Target, the NGG1p interacting factor NIF3 of Acinetobacter nectaris: MLKFIYFVPESHLEKTKQAIFLAKAGESEKYEHCVWQVKGLGQFKAKQGAKPFLGQIDQLEHVEEWRVETIVREENARHVLNALLDTHPYEEPAFEFKSSMN

Starting binder, an antibody Fv: VH: QVHLVQSGSELKKPGASVKVSCKASGYTYTNYAIKWVRQAPGQGLEWMGWIKMATGETAYAQGFTGRFVFSLDTSVDTAFLEISSLKTEDTGIYYCATSPSKNPVHDIYVGLRLKVWGRGTLVTVSS VL: QSVLTQPPSASGTPGQSVNISCSGSSSDKDYTFFYWYQQLPGTAPKLLIYRDDKRASGVPDRFSGSKSDTSASLAISGLRSEDEADYYCATLHILTFFTLFGGGTKLTVL

In silico complex, binder last:
């Protein structure tokens, strides 16, 4: 059993959750669609040499995103990742699988 | 456009050390990882591992957990590969590569592909 | 042990099509997606194909990727002399984000 963590803009929060649930994320023997989520505020300040998509050089920017956490069986991890990537607005979203042993 | 500039060729004797640099510029967001790939003469590409520029966290492939050290200097957006106790079989081209991030501030981003490559640094180890 | 196997060489004549195969172990469930990299002589590798069949920016549509189970294929149609290069398939480990490279295929255009 793996812990699956990803980040997503609010616009795609429900869409990505539904997609990974269809791939059996958040499923255990007695429960399904199990997820924990929190709205977060990211920030950054672009330094000289950066080419920010959002904001300006040397200005503090804020970006709202959701952190989504669920469980995924190892045999389903590839299918869950494909489901996330097919529905996520970014080509390379921030995500991670962690072993839940310990 | 993300751009990786690697340091110049190195000629070393067995037993010496070398430190190869990889300077990054043009990132959209602050999080990215620098990935290292070796290519011995006439051989294929060999995965070495990565370093996260935001945190300094490293991961090394099997076979690179000893004499090979990734490090960084965020003040100049530069990653380093240091190889100690050089052997003649360490001869090869050392590439750095990255996948530019569109994700804001996440320390877990490593990237799914090798989209941008440095030109490589030739390290020659001979007596 | 995870291994990606490619033929060591391939050849074709200008205007022809060629396929380069890449096969992995079916027991290696922690790896996903196939990637293809082109390495022209004396240069750094260049990403051609990612996530099985998606062309990287600027890659001509005569390059195409496909996947079947644990195998992948790079197809190059309308061969040109500038396509003479080494081609590497690769796959991604979903836990470590490590890349596993195939041994490479030297394509000769005659």
């Amino acid at each position: 059993m793996l812990k699956f963590i990803y980040f997503v803009p609010e616009s795609h929060l429900e869409k990505t959750k539904q997609a990974i649930f269809l791939a059996k994320a958040g499923e255990s023997e007695k429960y399904e669609h199990c997820v924990w989520q929190v709205k977060g505020l990211g920030q950054f300040k672009a330094k000289q040499g950066a080419k920010p998509f959002l904001g300006q050089i040397d200005q503090l920017e804020h970006v709202e995103e959701w952190r989504v956490e669920t469980i995924v069986r190892e045999e389903n991890a590839r299918h869950v990742l494909n489901a996330l990537l097919d529905t996520h607005p970014y080509e390379e979203p921030a995500f991670e699988f962690k072993s839940s042993m310990n | 456009q993300v751009h990786l500039v690697q340091s110049g060729s190195e000629l070393k004797k067995p037993g010496a050390s070398v430190k190869v640099s990889c300077k990054a510029s043009g990132y959209t967001y602050t999080n990215y990882a620098i990935k290292w790939v070796r290519q011995a003469p006439g051989q294929g590409l060999e995965w070495m591992g990565w370093i996260k520029m935001a945190t300094g966290e490293t991961a090394y492939a099997q076979g690179f957990t000893g004499r090979f050290v990734f490090s960084l200097d965020t003040s100049v957006d530069t990653a380093f590969l240091e190889i100690s106790s050089l052997k003649t079989e360490d001869t090869g081209i050392y590439y750095c590569a990255t996948s530019p991030s569109k994700n804001p501030v996440h320390d877990i981003y490593v990237g799914l592909r090798l989209k941008v490559w440095g030109r490589g640094t030739l390290v020659t180890v001979s007596s | 042990q995870s291994v990606l196997t490619q033929p060591p060489s391939a050849s074709g004549t200008p205007g022809q099509s060629v396929n380069i195969s890449c096969s992995g172990s079916s027991s290696d469930k922690d790896y996903t997606f196939f990637y293809w990299y082109q390495q022209l002589p004396g240069t750094a590798p260049k990403l051609l194909i990612y996530r099985d069949d998606k062309r990287a920016s600027g890659v001509p549509d005569r390059f195409s990727g496909s996947k079947s189970d644990t195998s992948a294929s790079l197809a190059i149609s309308g061969l040109r002399s500038e396509d003479e290069a080494d081609y590497y398939c690769a796959t991604l480990h979903i836990l470590t984000f490590f890349t596993l490279f195939g041994g490479g295929t030297k394509l000769t255009v005659l």

Binder residues carry the prefix H: (heavy chain) or L: (light chain), and target residues carry none. Numbering is sequential along each chain. All structures and outcomes described here are computed, and none has been measured.

The site spans a helix, a sheet and nearby loops. CDR-H3 lies across strand residues F7, V63, E65 and F95 and the acidic loop from Y90 to A94. The light chain meets the helical face from A77 to D86 and the neighbouring L2 and F97, while CDR-H1 reaches F44 and P52. Each round makes substitutions in the parent, the best design so far.

## Round 1

The variant with H:G26->N, H:N103->K, H:P104->I and L:R51->K has a lower estimated affinity than the parent. H:K103 stays against Y90 but lacks the asparagine's hydrogen bonds to the E92 and A94 backbone, and H:I104 leaves V63 and E65. L:K51 keeps the D86 salt bridge but loses L85. A new hydrogen bond from H:N26 to K51 apparently does not compensate.

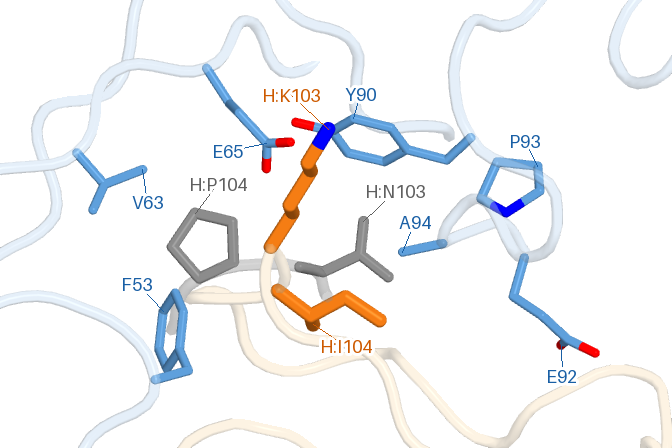
H:N103->K and H:P104->I near V63, E65, Y90 and E92, with old side chains in gray, new ones in orange and target residues in blue. The close-ups each come from a single predicted structure, whose polar contacts are dashed; the text counts only contacts that most of the models share.

## Round 2

When H:Y109->N, H:L112->F, L:Y50->R and L:R51->V enter the binder, predicted affinity falls. H:N109 trades E92 for a hydrogen bond to the F95 backbone, and H:F112 keeps the leucine's packing without its backbone bond to E92. The light chain substitutions remove a hydrogen bond to E91 and a salt bridge to D86, although H:K115 and L:K54 now pair with those acids. The cost cannot be assigned to one change.

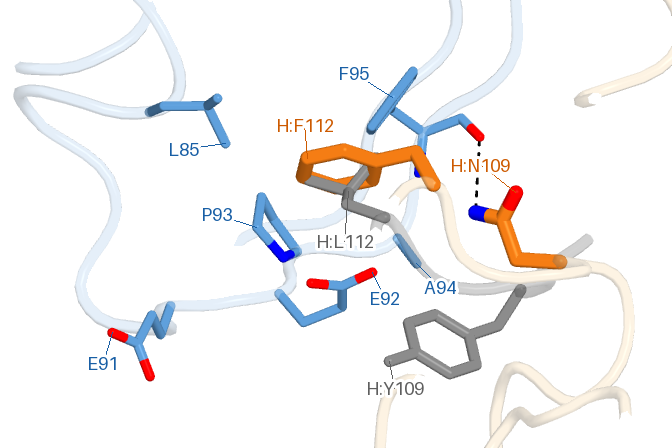
H:L112->F and H:Y109->N with L85, E92 and F95.

## Round 3

With H:N103->G and H:I108->N, the modelled complex seems about as tightly bound, and the parent is kept. Glycine gives up the hydrogen bonds to E92 and A94. H:N108 leaves the hydrophobic F7, A94 and F95 and hydrogen bonds to E96. H:S101 now binds the E92 backbone, which may offset the losses.

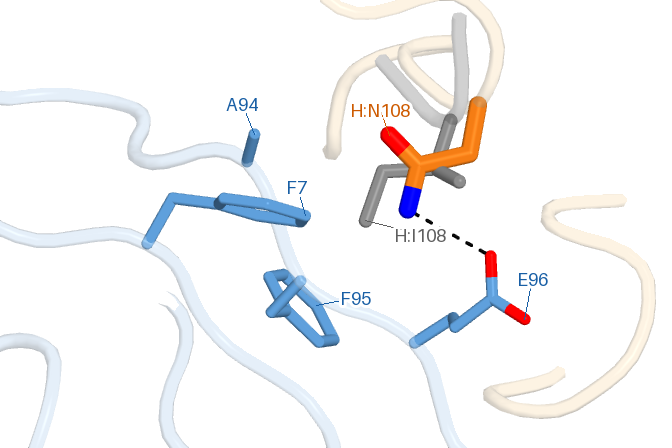
H:I108->N with F7, A94, F95 and E96.

## Round 4

With L:R51->L alone, the predicted interaction suffers. Leucine still rests on L85, but it has no charge to pair with D86. L:K54 forms its own bridge to D86 without rescuing the variant. Arginine probably suits this spot because its aliphatic stem can cover L85 while its charged tip reaches the adjacent acid.

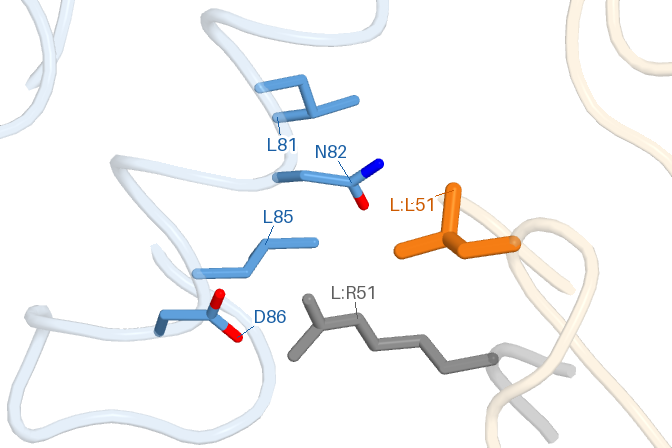
L:R51->L with L81, N82, L85 and D86.

## Round 5

The variant with H:Y29->G, L:D28->N, L:T32->G and L:R51->K is predicted to bind less strongly than the parent. Removing the H:Y29 ring ends its contact with F44. L:K51 packs against L85 and bonds to its backbone but misses D86, so lysine again does only part of the arginine's work. L:G32 replaces packing on R78 with a backbone hydrogen bond, and L:N28 stays off the target.

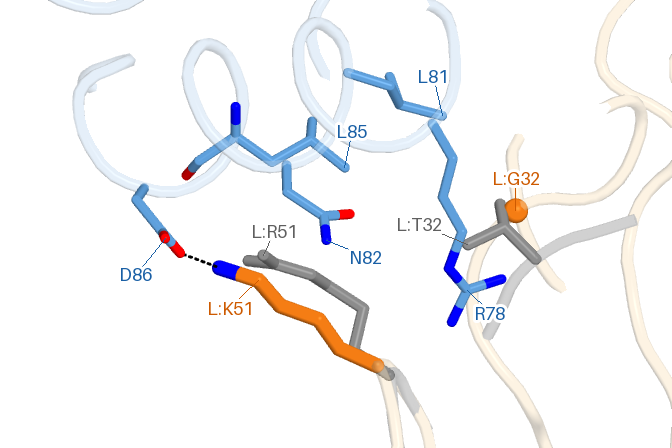
L:R51->K and L:T32->G with R78, L85 and D86.

## Round 6

For computed binding, the combination of H:G26->D, H:L112->F, L:F33->L and L:I94->E is strongly detrimental. Where the L:F33 ring covers L81, N82 and L85, leucine only grazes the helix. L:E94 leaves A77 and F97 for R78 and L81, bringing a charge onto a largely nonpolar patch. H:F112 preserves the old contacts and H:D26 settles against K51, so the light chain changes are the likelier cause.

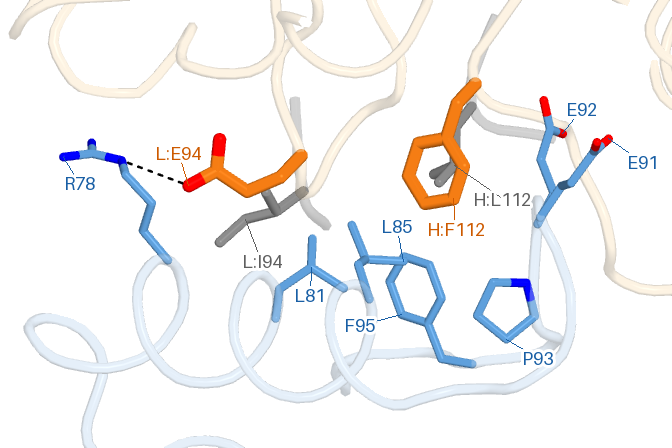
H:L112->F and L:I94->E with R78, L81, L85, E92 and F95.

## Round 7

The variant with H:Y27->R, H:N103->R, H:Y109->L and H:L112->I has an estimated affinity close to the parent's and is not adopted. H:R103 swaps hydrogen bonds to the loop backbone for a salt bridge to E65, and H:R27 engages P52 and F53. H:L109 loses the hydrogen bond to E92 and lies on A94, while H:I112 keeps most of the leucine's contacts. Gains and losses appear to cancel.

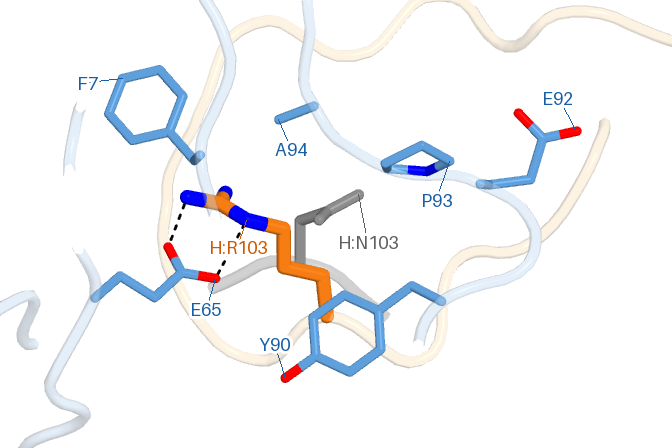
H:N103->R with E65, Y90, E92 and A94.

## Round 8

When H:Y29->F, H:V105->F, H:D107->I and H:I108->N are introduced, predicted affinity holds, and the parent stays. H:F105 extends the valine's contact with G42 to F44, V63 and E65. That broader packing may balance the withdrawal of H:F29 from F44 and of H:N108 from the patch around F95. Neither H:D107 nor its replacement makes a stable contact.

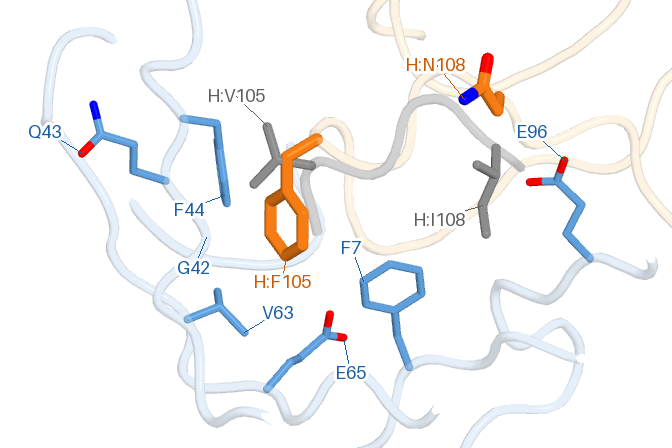
H:V105->F and H:I108->N with F7, G42, F44, V63, E65 and E96.

## Round 9

With H:N103->G and L:Y50->F, the modelled complex seems about as tightly bound, so neither is retained. Glycine again forfeits the bonds to the loop backbone, and H:S101 again moves onto E92. Phenylalanine lacks the hydroxyl that bonds to E91. These polar contacts appear dispensable here.

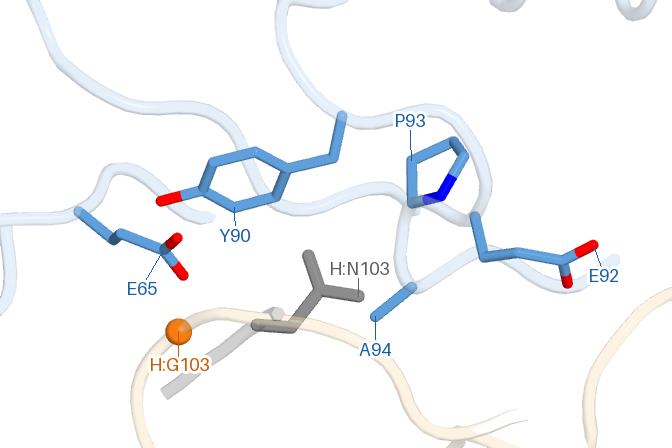
H:N103->G with Y90, E92, P93 and A94.

## Round 10

With L:D52->N and L:T99->W, the predicted interaction benefits, and this variant becomes the parent. Neither position holds a stable contact with the target before or after, so direct contacts do not explain the gain. Elsewhere, H:Y27 and H:Y29 engage F53 and H:K115 pairs with E91, while some packing on R78, L85 and E96 lapses. An indirect adjustment of the pose is possible.

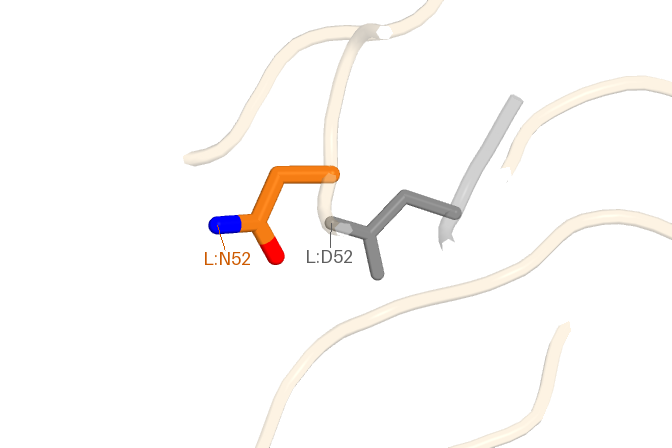
L:D52->N, with no target residue near enough to be drawn.

## Round 11

The variant with H:G111->R and L:L95->A is predicted to bind far less strongly than the parent. It cannot be placed reliably on the target, so its contacts are unknown. In the parent, H:G111 brushes E92 and L:L95 lies against F97. Arginine may not fit where the loop has a glycine, and alanine would shorten a hydrophobic contact, but both explanations are tentative.

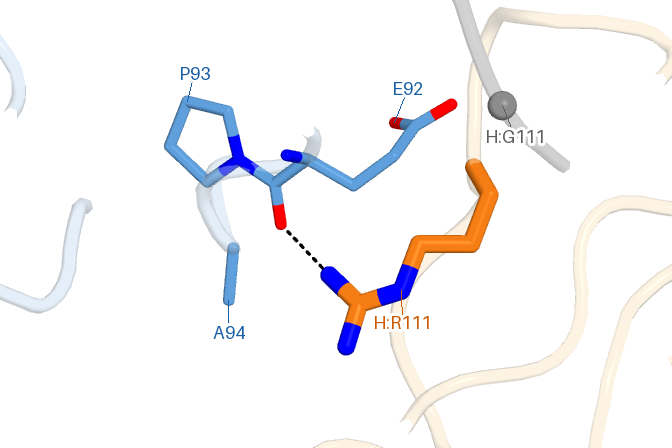
H:G111->R with E92, P93 and A94.

## Round 12

For computed binding, the combination of H:V105->F, L:T32->S, L:N52->D and L:I94->V is beneficial, and all four are carried forward. H:F105 adds E65 to the packing on G42, F44 and V63. R78 gains a hydrogen bond from the L:S32 backbone and a salt bridge from the restored L:D52, while losing its bonds to L:K29 and L:D30. L:V94 keeps A77, R78 and L81 but no longer reaches F97. Fuller coverage of the sheet and charge pairing at R78 are both plausible contributors. Of the round 10 substitutions, only L:T99->W remains.

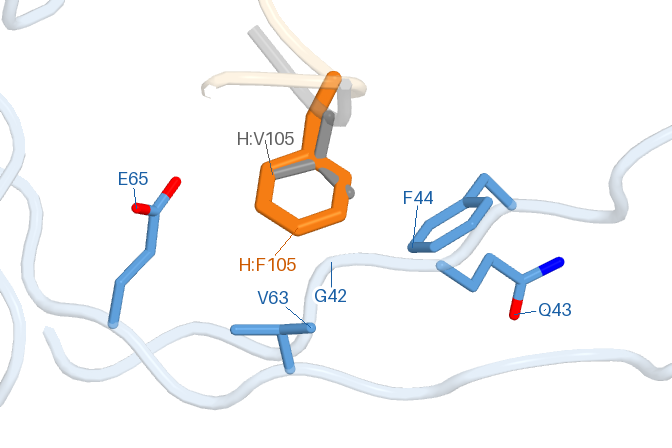
H:V105->F with G42, F44, V63 and E65.

## Round 13

The H:Y109->N variant's affinity is estimated to be close to that of the parent, which is kept. Tyrosine packs against E92 and hydrogen bonds to it, whereas asparagine packs against F95 and bonds to its backbone. The exchange looks even, suggesting that the ring is not required.

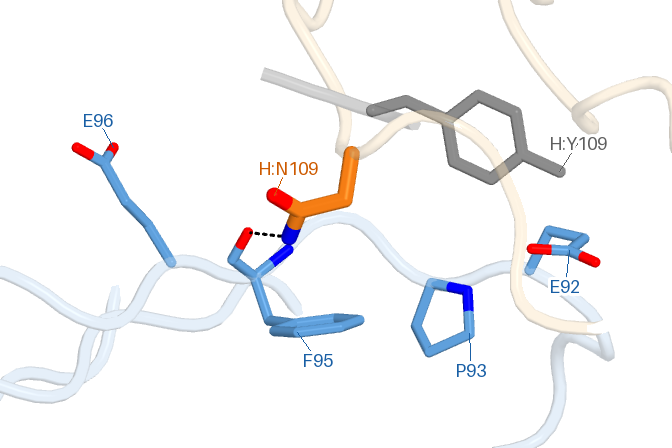
H:Y109->N with E92, P93, F95 and E96.

## Round 14

When H:Y29->D and L:F33->V are put into the binder, predicted affinity falls sharply. H:D29 loses the tyrosine's packing on F44 and F53 and its hydrogen bond to the L54 backbone. L:V33 only skims R78 and N82, where phenylalanine covers both along with L81 and L85. Each substitution removes an aromatic ring from a partly hydrophobic surface, and their shares of the loss are not separated.

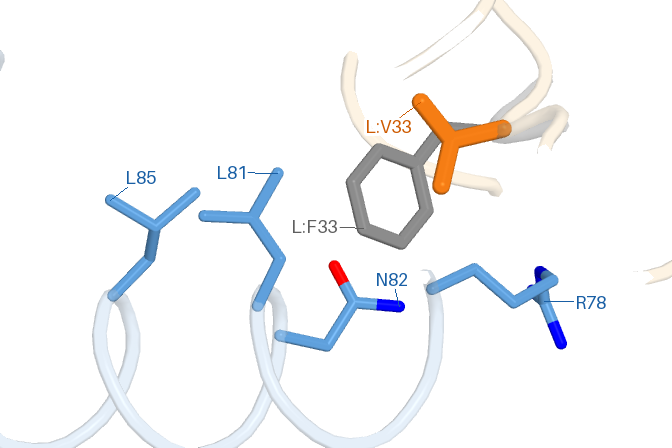
L:F33->V with R78, L81, N82 and L85.

## Round 15

With H:Y27->N, H:Y29->F, H:H106->R and L:R51->Q, the modelled complex seems much more loosely bound. The neutral L:Q51 keeps L85 but loses the D86 salt bridge and the N82 hydrogen bond. H:F29 shifts from F44, F53 and L54 to P52, and H:N27 gives up a marginal contact with K51. H:R106 retains F7 and A94 and forms a salt bridge with E65, so the evident losses lie elsewhere, though its own effect is unknown.

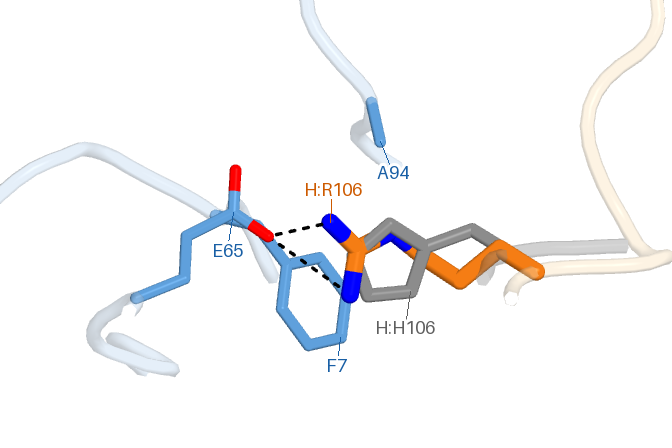
H:H106->R with F7, E65 and A94.

## Round 16

With L:D30->Y, the predicted interaction suffers. The aspartate is only in glancing contact with E75 and R78, whereas tyrosine packs against L2 and E74 and hydrogen bonds to the latter. However, L:Y31 loses E74, L:V94 exchanges A77 for F97, and L:K54 loses its bridge to D86. The larger residue seems to gain contacts at the expense of existing ones.

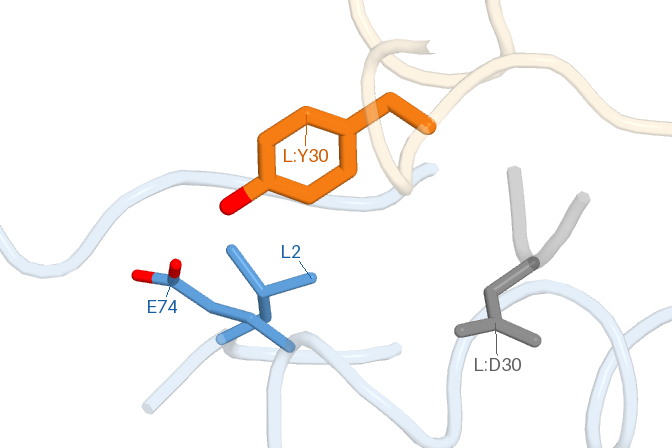
L:D30->Y with L2 and E74, the old binder being superposed on the new pose.

## Round 17

The variant with H:Y109->S and L:S32->T is predicted to bind about as strongly as the parent and is set aside. L:T32 preserves the hydrogen bond to R78, as expected for a bond made by the backbone. H:S109 leaves the target, and H:R113 loses its salt bridge to E92, so these contacts with E92 appear to contribute little.

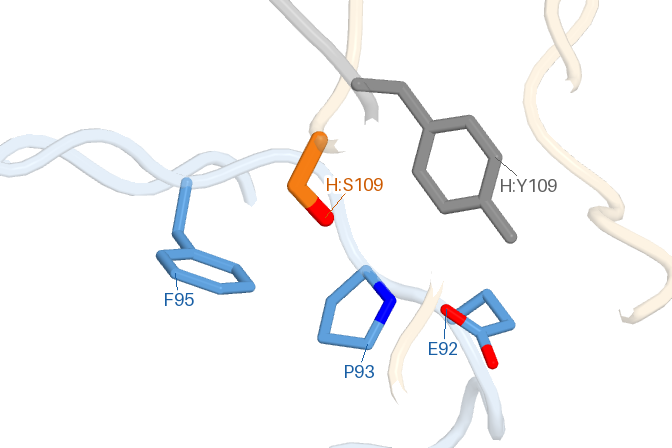
H:Y109->S with E92, P93 and F95.

## Round 18

For computed binding, L:K29->F is beneficial, and the substitution is kept. Both residues merely graze R78, and the only new contact is between L:L95 and A77, so the contacts explain little. Removing a positive charge near R78 may ease repulsion, or the ring may steady CDR-L1.

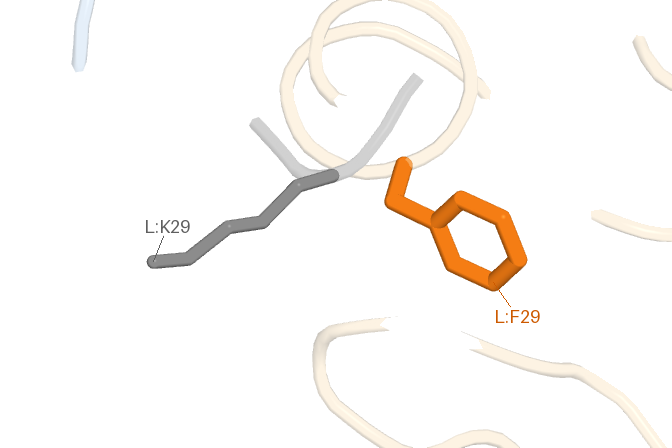
L:K29->F, with no target residue within drawing range.

## Final design

The best design overall is the round 18 variant: VH: QVHLVQSGSELKKPGASVKVSCKASGYTYTNYAIKWVRQAPGQGLEWMGWIKMATGETAYAQGFTGRFVFSLDTSVDTAFLEISSLKTEDTGIYYCATSPSKNPFHDIYVGLRLKVWGRGTLVTVSS VL: QSVLTQPPSASGTPGQSVNISCSGSSSDFDYSFFYWYQQLPGTAPKLLIYRDDKRASGVPDRFSGSKSDTSASLAISGLRSEDEADYYCATLHVLTFFWLFGGGTKLTVL

It differs from the start by H:V105->F, L:K29->F, L:T32->S, L:I94->V and L:T99->W. It is predicted to bind far better than the starting binder, and its interface is modelled with confidence.

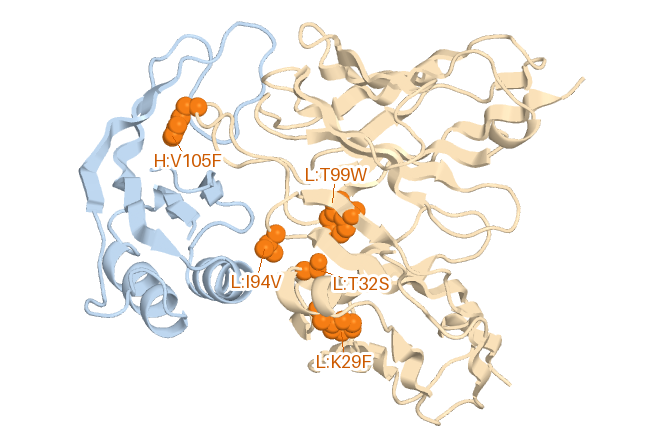
The whole final complex, with the target in pale blue, the binder in pale orange and side chains that differ from the start as orange spheres.

## What the predictions favor

On the helix, the predictions favor hydrophobic cover bordered by complementary charges. L:R51 has the clearest support: it spans L85 and D86, and every variant replacing it fares worse, including the single substitution to leucine. The aromatic L:F33 covers R78, L81, N82 and L85, and both variants with a smaller residue there fare far worse, albeit alongside other changes. The aliphatic L:V94 and L:L95 occupy the patch formed by L2, A77, L81 and F97. Around R78, the favored design has an acid at L:D52, a backbone hydrogen bond from L:S32 and phenylalanine in place of L:K29.

In the heavy chain, the favored design has H:Y29 packing on P52 and F53 and hydrogen bonding to that loop's backbone. H:F105 and H:H106 lay rings on the sheet around F7, V63 and E65, the hydrophobic H:L112 spans L85 and F95, and the basic H:R113 and H:K115 face E92 and E91. None of these is tested alone. H:N103, H:I108 and H:Y109 are more permissive, each accepting a smaller residue in some variants with no evident change in predicted binding.

The predictions argue against replacing L:R51, even with lysine, against shrinking L:F33, and against tyrosine in place of L:D30. On the weaker evidence of combined substitutions, they also disfavor glycine or aspartate in place of H:Y29, glutamate in place of L:V94, and the pairing of H:G111->R with L:L95->A.